Designing a nanobody against a Lactococcus immunity protein 30 domain

The surface covered by this nanobody is mostly helical, with acidic side chains lying close to hydrophobic ones. It belongs to the target, an immunity protein 30 domain-containing protein from Lactococcus hodotermopsidis. All structures and binding effects here are computed, and none is measured.

Target: MVSNMGKLLEEIKHSLENERDFNKTVNILKPLDEEVLREALICLAIDSQNMNYYFLILQLIQENETWTHHLTASRLLSVSLVSFEGAENIALNHLRRAIELDNDNVELKL

Starting nanobody: QVQLVESGGGLVQAGGSLTLSCVASGRTGGVAAMGWFRQAPGKEREFVAAIYIRSGTTNYADSVKGRFTISRDDAKNTVYLQMNSLKPEETAVYYCAARYTDTGPGNEELYPYWGQGTQVTVSS

Co-folded model of the target and the binder:
């Protein structure tokens, strides 16, 4: 039986990797709760090692810069895409930016 | 792609004990949390317990606290659910689940990977 997350992963993967439709994929991602978005991107990136999953979260940041999107970008690089050169430094920059956007959120300092 | 296989289910008398196992295989590197859910006949699936792999932190549903223990064998990619003092209302299919994140609510919707389930029947 395919889980609700599993169905979402298939939809995103198909849109990005098979149809090669970046804009459609961005539109699939926009309405997602951040925790769902984060799990989905991490899952897909770890399986594919495709940097386009990082570019997707960058596009979301460009359209609506939030501390939670920056945290997603940071975790995506540090968990899924850590083997790419520079990923650790870029992940740290995203984390610093997330902290700047949410000075009251002590959870980000962990 | 993570594959999960549960085992250890069966028939047990009320007040008895049972240990469930869940073996993870495939792309298990990066799995951050594993958990147990259950679904009784005619009811919605509900959270039972979770373990956070890096920290070893555990979380339990209120209904099972003090009676159930979740644990992990780091070397075997295996998670256990020790169930003590079982009650008839705990009759259900028990499912193992795994995810790559350890933040946010641990709702079932965050878990991309699920096992097929193992039946636990607690007789009165």
């Amino acid at each position: 039986m395919v889980s609700n997350m599993g169905k979402l992963l298939e939809e995103i993967k198909h849109s990005l990797e098979n149809e090669r439709d970046f804009n459609k994929t961005v539109n699939i991602l926009k309405p997602l709760d951040e925790e769902v978005l984060r799990e989905a991107l991490i899952c897909l990136a770890i399986d594919s090692q495709n940097m386009n999953y990082y570019f997707l979260i960058l596009q979301l940041i460009q359209e609506n810069e939030t501390w939670t999107h920056h945290l997603t970008a940071s975790r995506l690089l540090s968990v899924s895409l850590v083997s790419f050169e520079g990923a650790e430094n870029i992940a740290l920059n995203h984390l610093r930016r997330a902290i700047e956007l949410d000075n009251d959120n002590v959870e980000l300092k962990l | 792609q993570v594959q999960l296989v549960e085992s250890g289910g069966g028939l047990v008398q009320a007040g008895g004990s049972l240990t469930l196992s869940c073996v993870a295989s495939g792309r298990t590197g990066g799995v951050a949390a594993m958990g147990w859910f259950r679904q009784a006949p005619g009811k919605e699936r509900e959270f039972v317990a979770a373990i956070y792999i890096r920290s070893g932190t555990t979380n339990y549903a209120d209904s099972v606290k003090g009676r159930f223990t979740i644990s992990r064998d780091d070397a075997k990619n295996t998670v256990y659910l020790q169930m003590n003092s079982l009650k008839p209302e705990e009759t259900a299919v028990y499912y193992c689940a795994a995810r790559y994140t350890d933040t946010g609510p641990g709702n079932e919707e965050l878990y991309p990977y699920w096992g097929q389930g193992t039946q636990v029947t607690v007789s009165s």

Numbering runs sequentially along each chain. The binder initially leans on its CDR3 loop, which reaches the target's M5 and the helical stretch from E35 to I46. Each step makes substitutions in the template, the best binder so far, and is compared with it.

Q: What happens with R to Y at position 27 and G to W at position 30, both in CDR1?

A: The prediction is essentially unchanged, so the template stays. Binder R27 hydrogen-bonds to the backbone of target I46, whereas Y27 rests against that residue. W30 reaches target V79, where glycine has no lasting contact. The added packing may merely offset the lost bond.

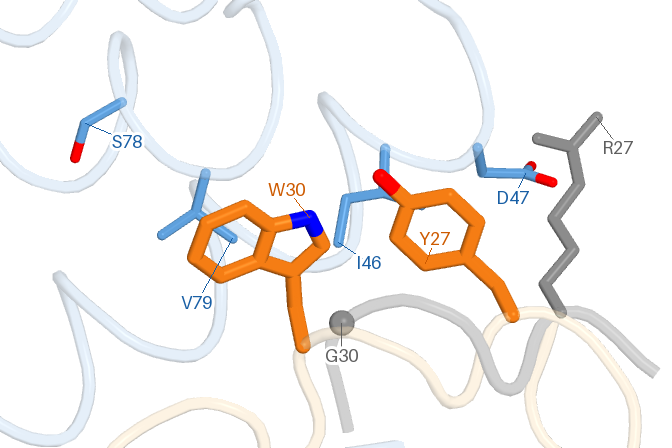
Y27 and W30 near target I46, D47, S78 and V79, with old side chains gray, new ones orange and target residues blue. These views use one predicted model apiece and draw its polar contacts as dashes; some don't hold up in repeat predictions, and the text doesn't count them.

Q: What about G to D at position 30, with L to E at position 110 in CDR3?

A: The modelled interface improves, and this becomes the template. D30 meets target V79. E110 keeps leucine's contact with target E35, despite their like charges, but loses V36. Elsewhere, binder R27 now lies against I46, D102 forms a salt bridge with target R75, and T103 hydrogen-bonds to E35. These new polar links may explain the gain better than the substituted side chains do.

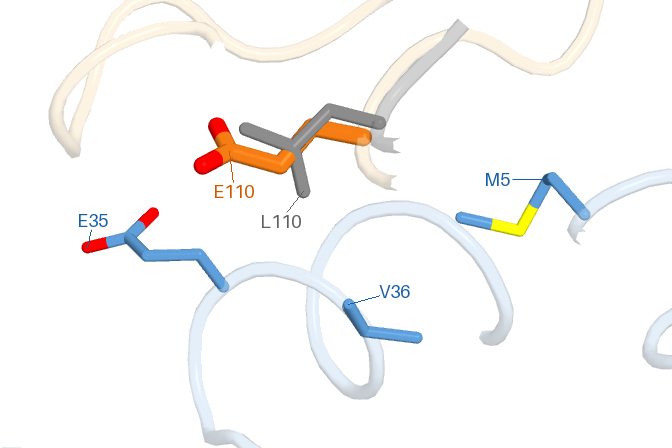
L to E at position 110, beside target M5, E35 and V36.

Q: How do R to V at position 27 and P to F at position 112 in CDR3 fare?

A: They come out far behind in the prediction and are dropped. No reliable binding arrangement emerges. In the template, R27 touches target I46, and P112 nestles against M5, E39 and C43. Proline restricts backbone shape, so replacing it could unsettle the loop.

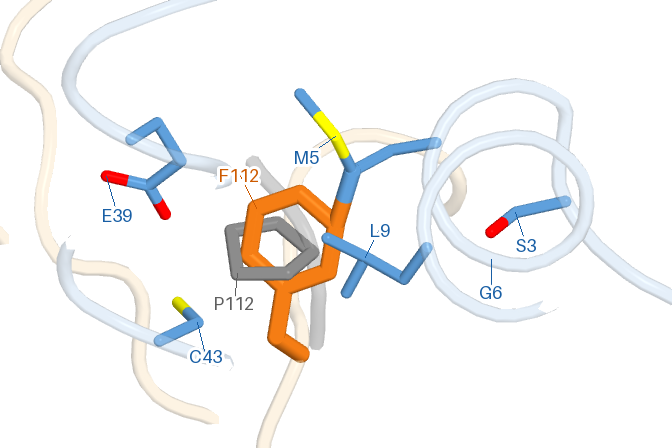
P to F at position 112, near target M5, E39 and C43.

Q: What follows from R to E at position 99 and Y to I at position 113, both in CDR3?

A: The design is predicted to bind much worse, and the template stays. The nanobody cannot be placed with confidence. Its R99 ordinarily grazes target E39, and Y113 leans on C43. Reversing the charge next to E39 could cause repulsion, though the two substitutions cannot be separated.

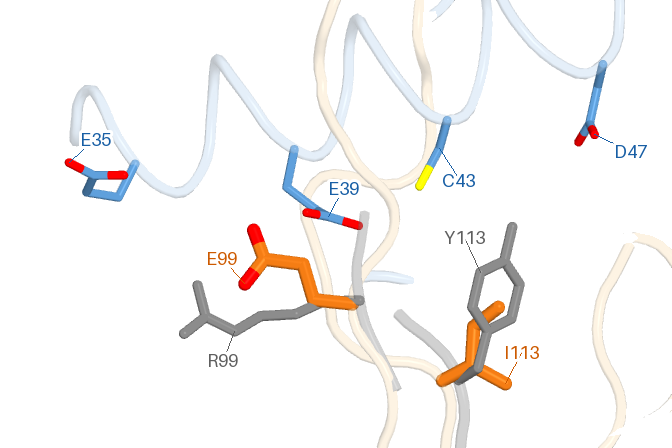
E99 and I113 laid onto the template's pose, near target E35, E39, C43 and D47.

Q: And Y to I at position 111 in CDR3, with P to G at position 112?

A: The modelled interface deteriorates sharply, so neither is kept. No dependable complex is found. Binder Y111 only brushes target S3 and M5, but P112 has several partners. Glycine offers them no side chain and may also loosen the loop.

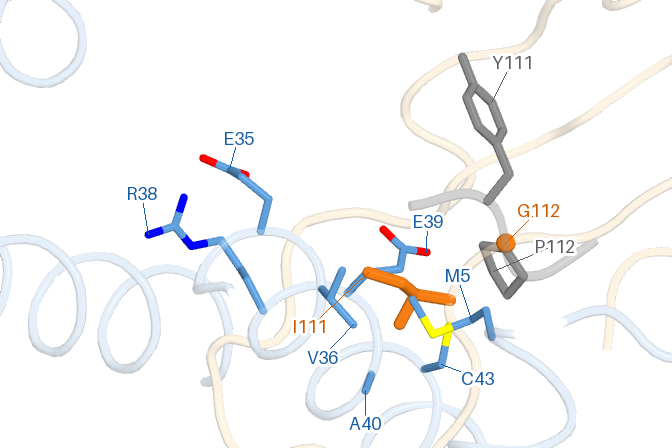
I111 and G112 laid onto the template's pose, near target M5, E39 and C43.

Q: What comes of G to N at position 104 in CDR3, with P to F at position 112?

A: This pair falls far behind in the prediction and is discarded. Its placement is too uncertain to read contacts from. In the template, the backbone of G104 hydrogen-bonds to target E35, so both substitutions alter residues that engage the target.

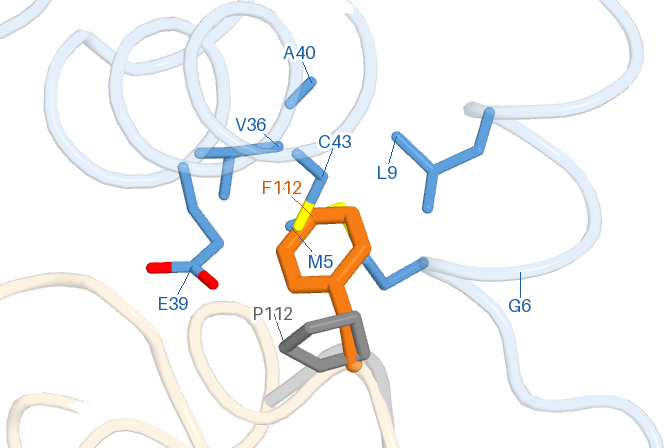
P to F at position 112, laid onto the template's pose near target M5, V36, E39 and C43.

Q: How does the binder respond to E to D at position 109 in CDR3 and Y to M at position 113?

A: It is predicted to bind better, and both substitutions enter the template. E109 hardly reaches target M5 and V36, while the shorter D109 hydrogen-bonds to N4, whose amide suits a carboxylate partner. M113 gives up tyrosine's contact with target C43, and framework W114 settles against target S3. The new bond plausibly helps, and the tyrosine appears dispensable.

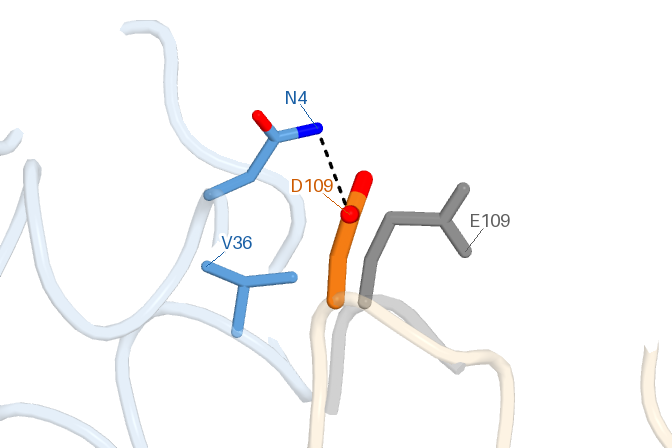
E to D at position 109, with target N4 and V36.

Q: What does R to K at both positions 27 and 99 do?

A: The modelled interface deteriorates, and both arginines stay. K27 still touches target I46, and K99 sits more closely against E39 than arginine does. Both charges are preserved, and the contacts do not explain the decline.

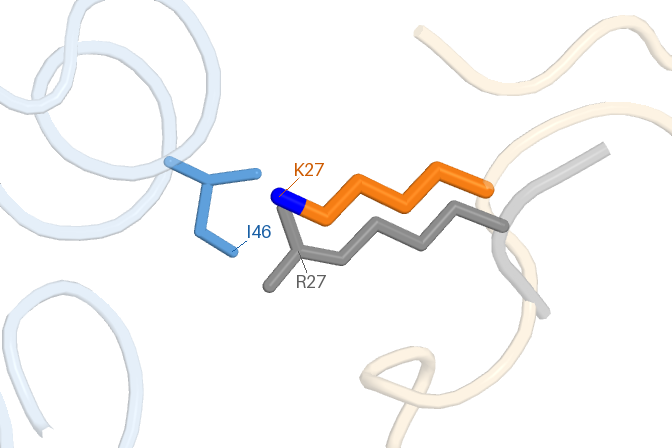
R to K at position 27, beside target I46.

Q: What is the effect of D to K at position 30, with T to S at position 57 in CDR2?

A: This design comes out ahead in the prediction and takes over as template. D30 touches only target V79, whereas K30 lies along I46 and V79 and hydrogen-bonds to the V79 backbone. Lysine suits such a site, with a hydrocarbon stem for packing and an amino tip for bonding. Position 57 has no stable target contact either way, so lysine is the likelier contributor.

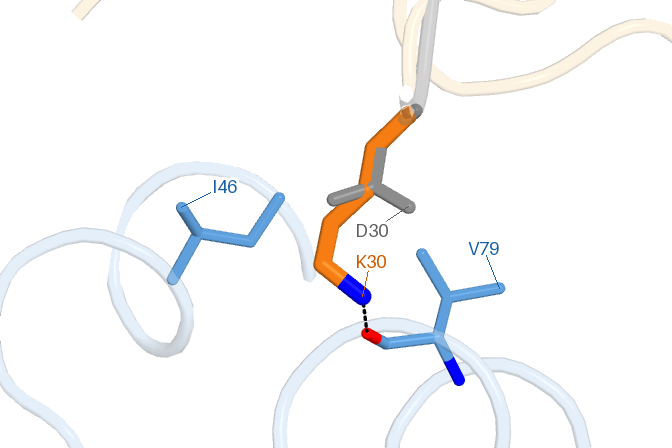
D to K at position 30, with target I46 and V79.

Q: What if CDR3 takes T to Y at position 101 and G to Y at position 104?

A: Predicted binding is far worse, and the template is retained. No trustworthy arrangement results. Binder T101 normally fits against target R38 and E39, bonding to E39 through both backbone and side chain, while G104 bonds to E35. Two large rings probably crowd this close approach.

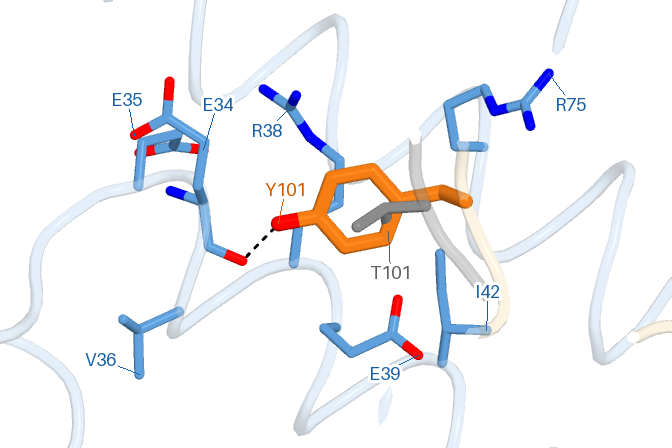
T to Y at position 101, near target E35, R38, E39 and I42.

Q: Where do K to I at position 30 and T to S at position 103 in CDR3 lead?

A: The modelled interface deteriorates greatly, and neither carries forward. I30 still covers target I46 and V79, but its side chain cannot form lysine's hydrogen bond. S103 keeps threonine's bonds to target E35 and R38. Binder Y100 gains packing on E39, yet G104 loses its bond to E35 and P112 leaves M5. The cost may be spread across both loops.

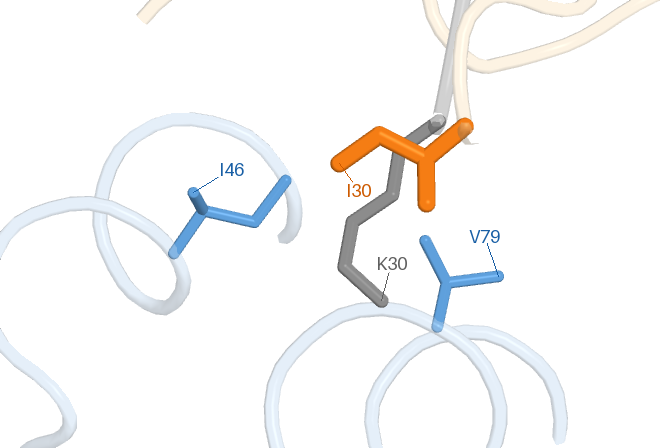
K to I at position 30, with target I46 and V79.

Q: How about T to K at position 101 and G to F at position 104?

A: The prediction puts this design far behind, and it is set aside. It has no credible placement on the target. Lysine might complement target E39, but it also brings positive charge toward R38 and replaces threonine's hydroxyl. F104 adds bulk where the binder's backbone meets E35.

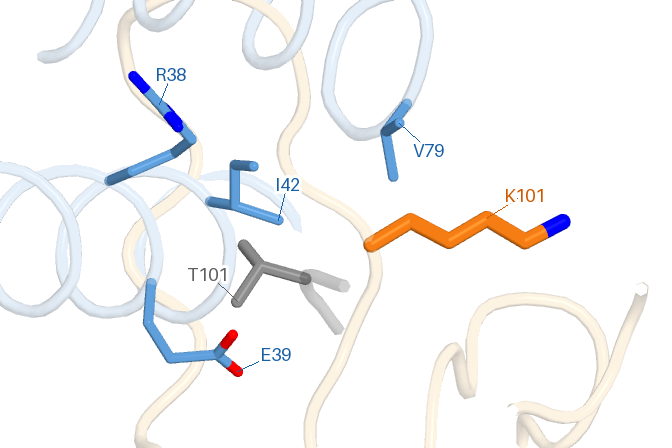
T to K at position 101, laid onto the template's pose near target R38, E39, I42 and V79.

Q: What results from D to F at position 109 and P to F at position 112?

A: The variant is predicted to bind much worse, leaving the template in place. F109 trades the hydrogen bond to target N4 for contact with M5. F112 keeps proline's partners and adds target L8, L9, V36 and A40. Binder Q1 also gains a backbone bond to D47, and Y100 packs against E39. The extra contact apparently cannot repay the lost N4 bond or a possible strain in the loop.

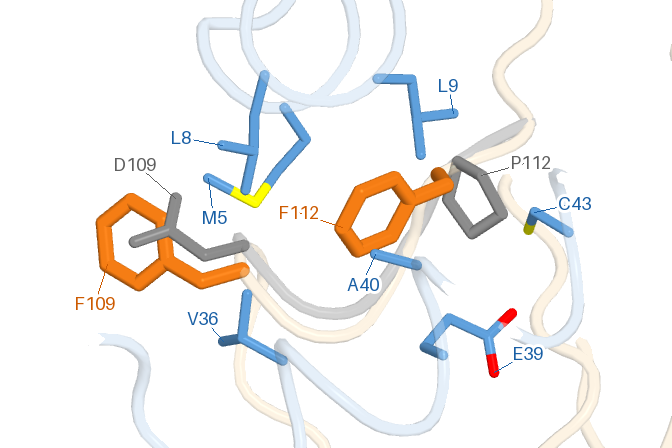
F109 and F112 among target M5, L8, L9, V36, E39, A40 and C43.

Q: What happens with R to K at position 99 and E to Y at position 110?

A: The design comes out behind in the prediction and is not kept. K99, like arginine, just skims target E39. Y110 removes the like-charge pairing with target E35, keeps touching it, adds V36 and hydrogen-bonds to D33. However, binder T103 loses its bond to R38, G104 its bond to E35, and P112 its contact with M5. These losses seem to outweigh the local gain.

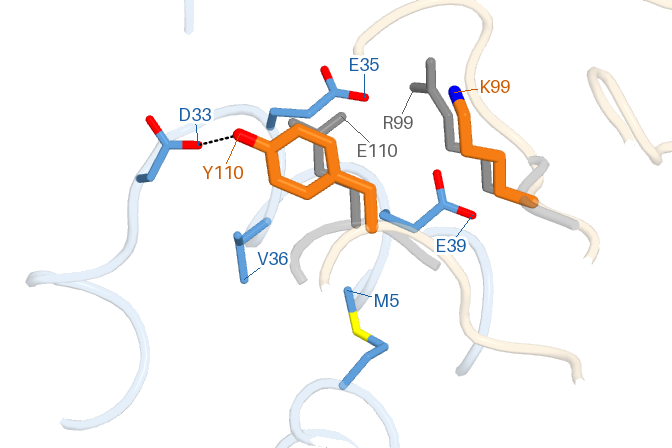
K99 and Y110 near target M5, D33, E35, V36 and E39.

Q: How do Y to F at position 100 in CDR3 and G to A at position 104 compare?

A: The modelled interface deteriorates, so the template stands. F100 preserves tyrosine's backbone bond to target E39 and its packing on I42, C43 and I46, and adds packing on E39. Binder Q1 gains a backbone bond to D47. But A104 loses hold of target E35, and T103 merely touches E35, losing its bonds to E35 and R38. Even a methyl group at 104 may disturb this part of the loop.

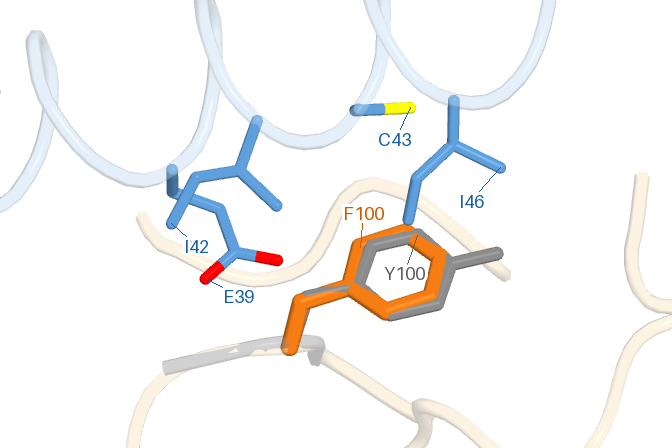
Y to F at position 100, against target E39, I42, C43 and I46.

Q: What do T to N at position 103 and G to F at position 104 bring?

A: A far worse predicted interface, and both are dropped. N103 rests on target E35 without threonine's bonds to E35 and R38, and F104 loses glycine's bond to E35. Binder R99 moves against E39, which evidently does little to replace them.

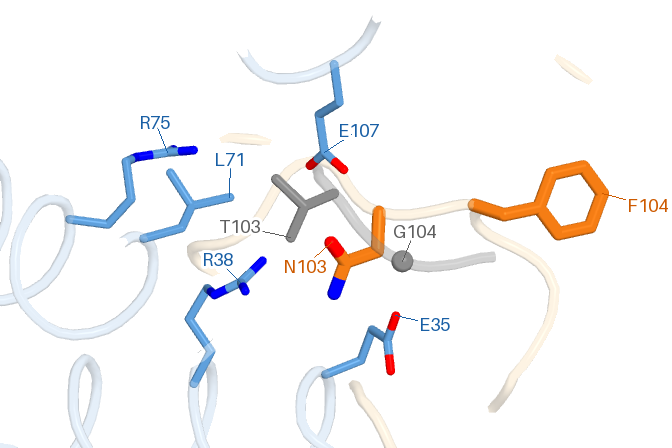
N103 and F104 near target E35, R38, L71 and R75.

The best design overall is the template from step 9, carrying K30, S57, D109, E110 and M113. It is predicted to bind far better than the starting nanobody, with a confidently modelled interface.

Final nanobody: QVQLVESGGGLVQAGGSLTLSCVASGRTGKVAAMGWFRQAPGKEREFVAAIYIRSGSTNYADSVKGRFTISRDDAKNTVYLQMNSLKPEETAVYYCAARYTDTGPGNEDEYPMWGQGTQVTVSS

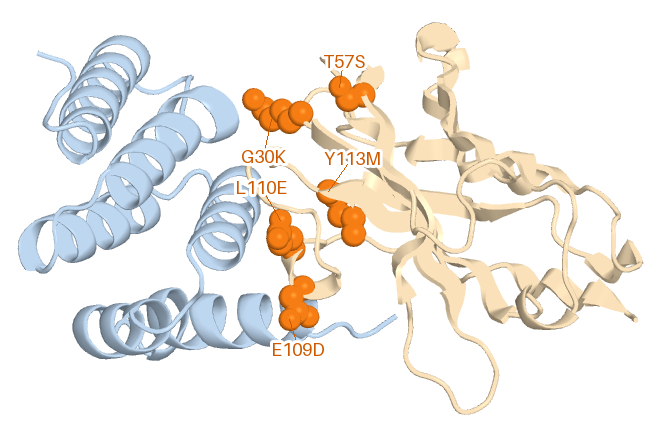
The final complex, with the target pale blue, the binder pale orange and side chains that differ from the start as orange spheres.

For this target, the predictions favor a CDR3 that combines packing with closely fitted polar contacts. An aromatic ring at binder position 100 covers target I42, C43 and I46. Compact, polar T101 and T103 engage the target's E35, R38 and E39, D102 pairs with R75, and glycine at 104 bonds through its backbone to E35. Proline at 112 sits against target M5, E39 and C43, with framework W114 against S3. Toward the edges, the favored choices are a short acid at 109 for target N4 and lysine at 30, which both packs and bonds at V79.

The predictions argue against bulk at binder positions 101 and 104, replacing P112 or R99, and exchanging hydrogen bonds for hydrophobic contact at 30 or 109. Because the substitutions come in pairs, each of these preferences remains an inference.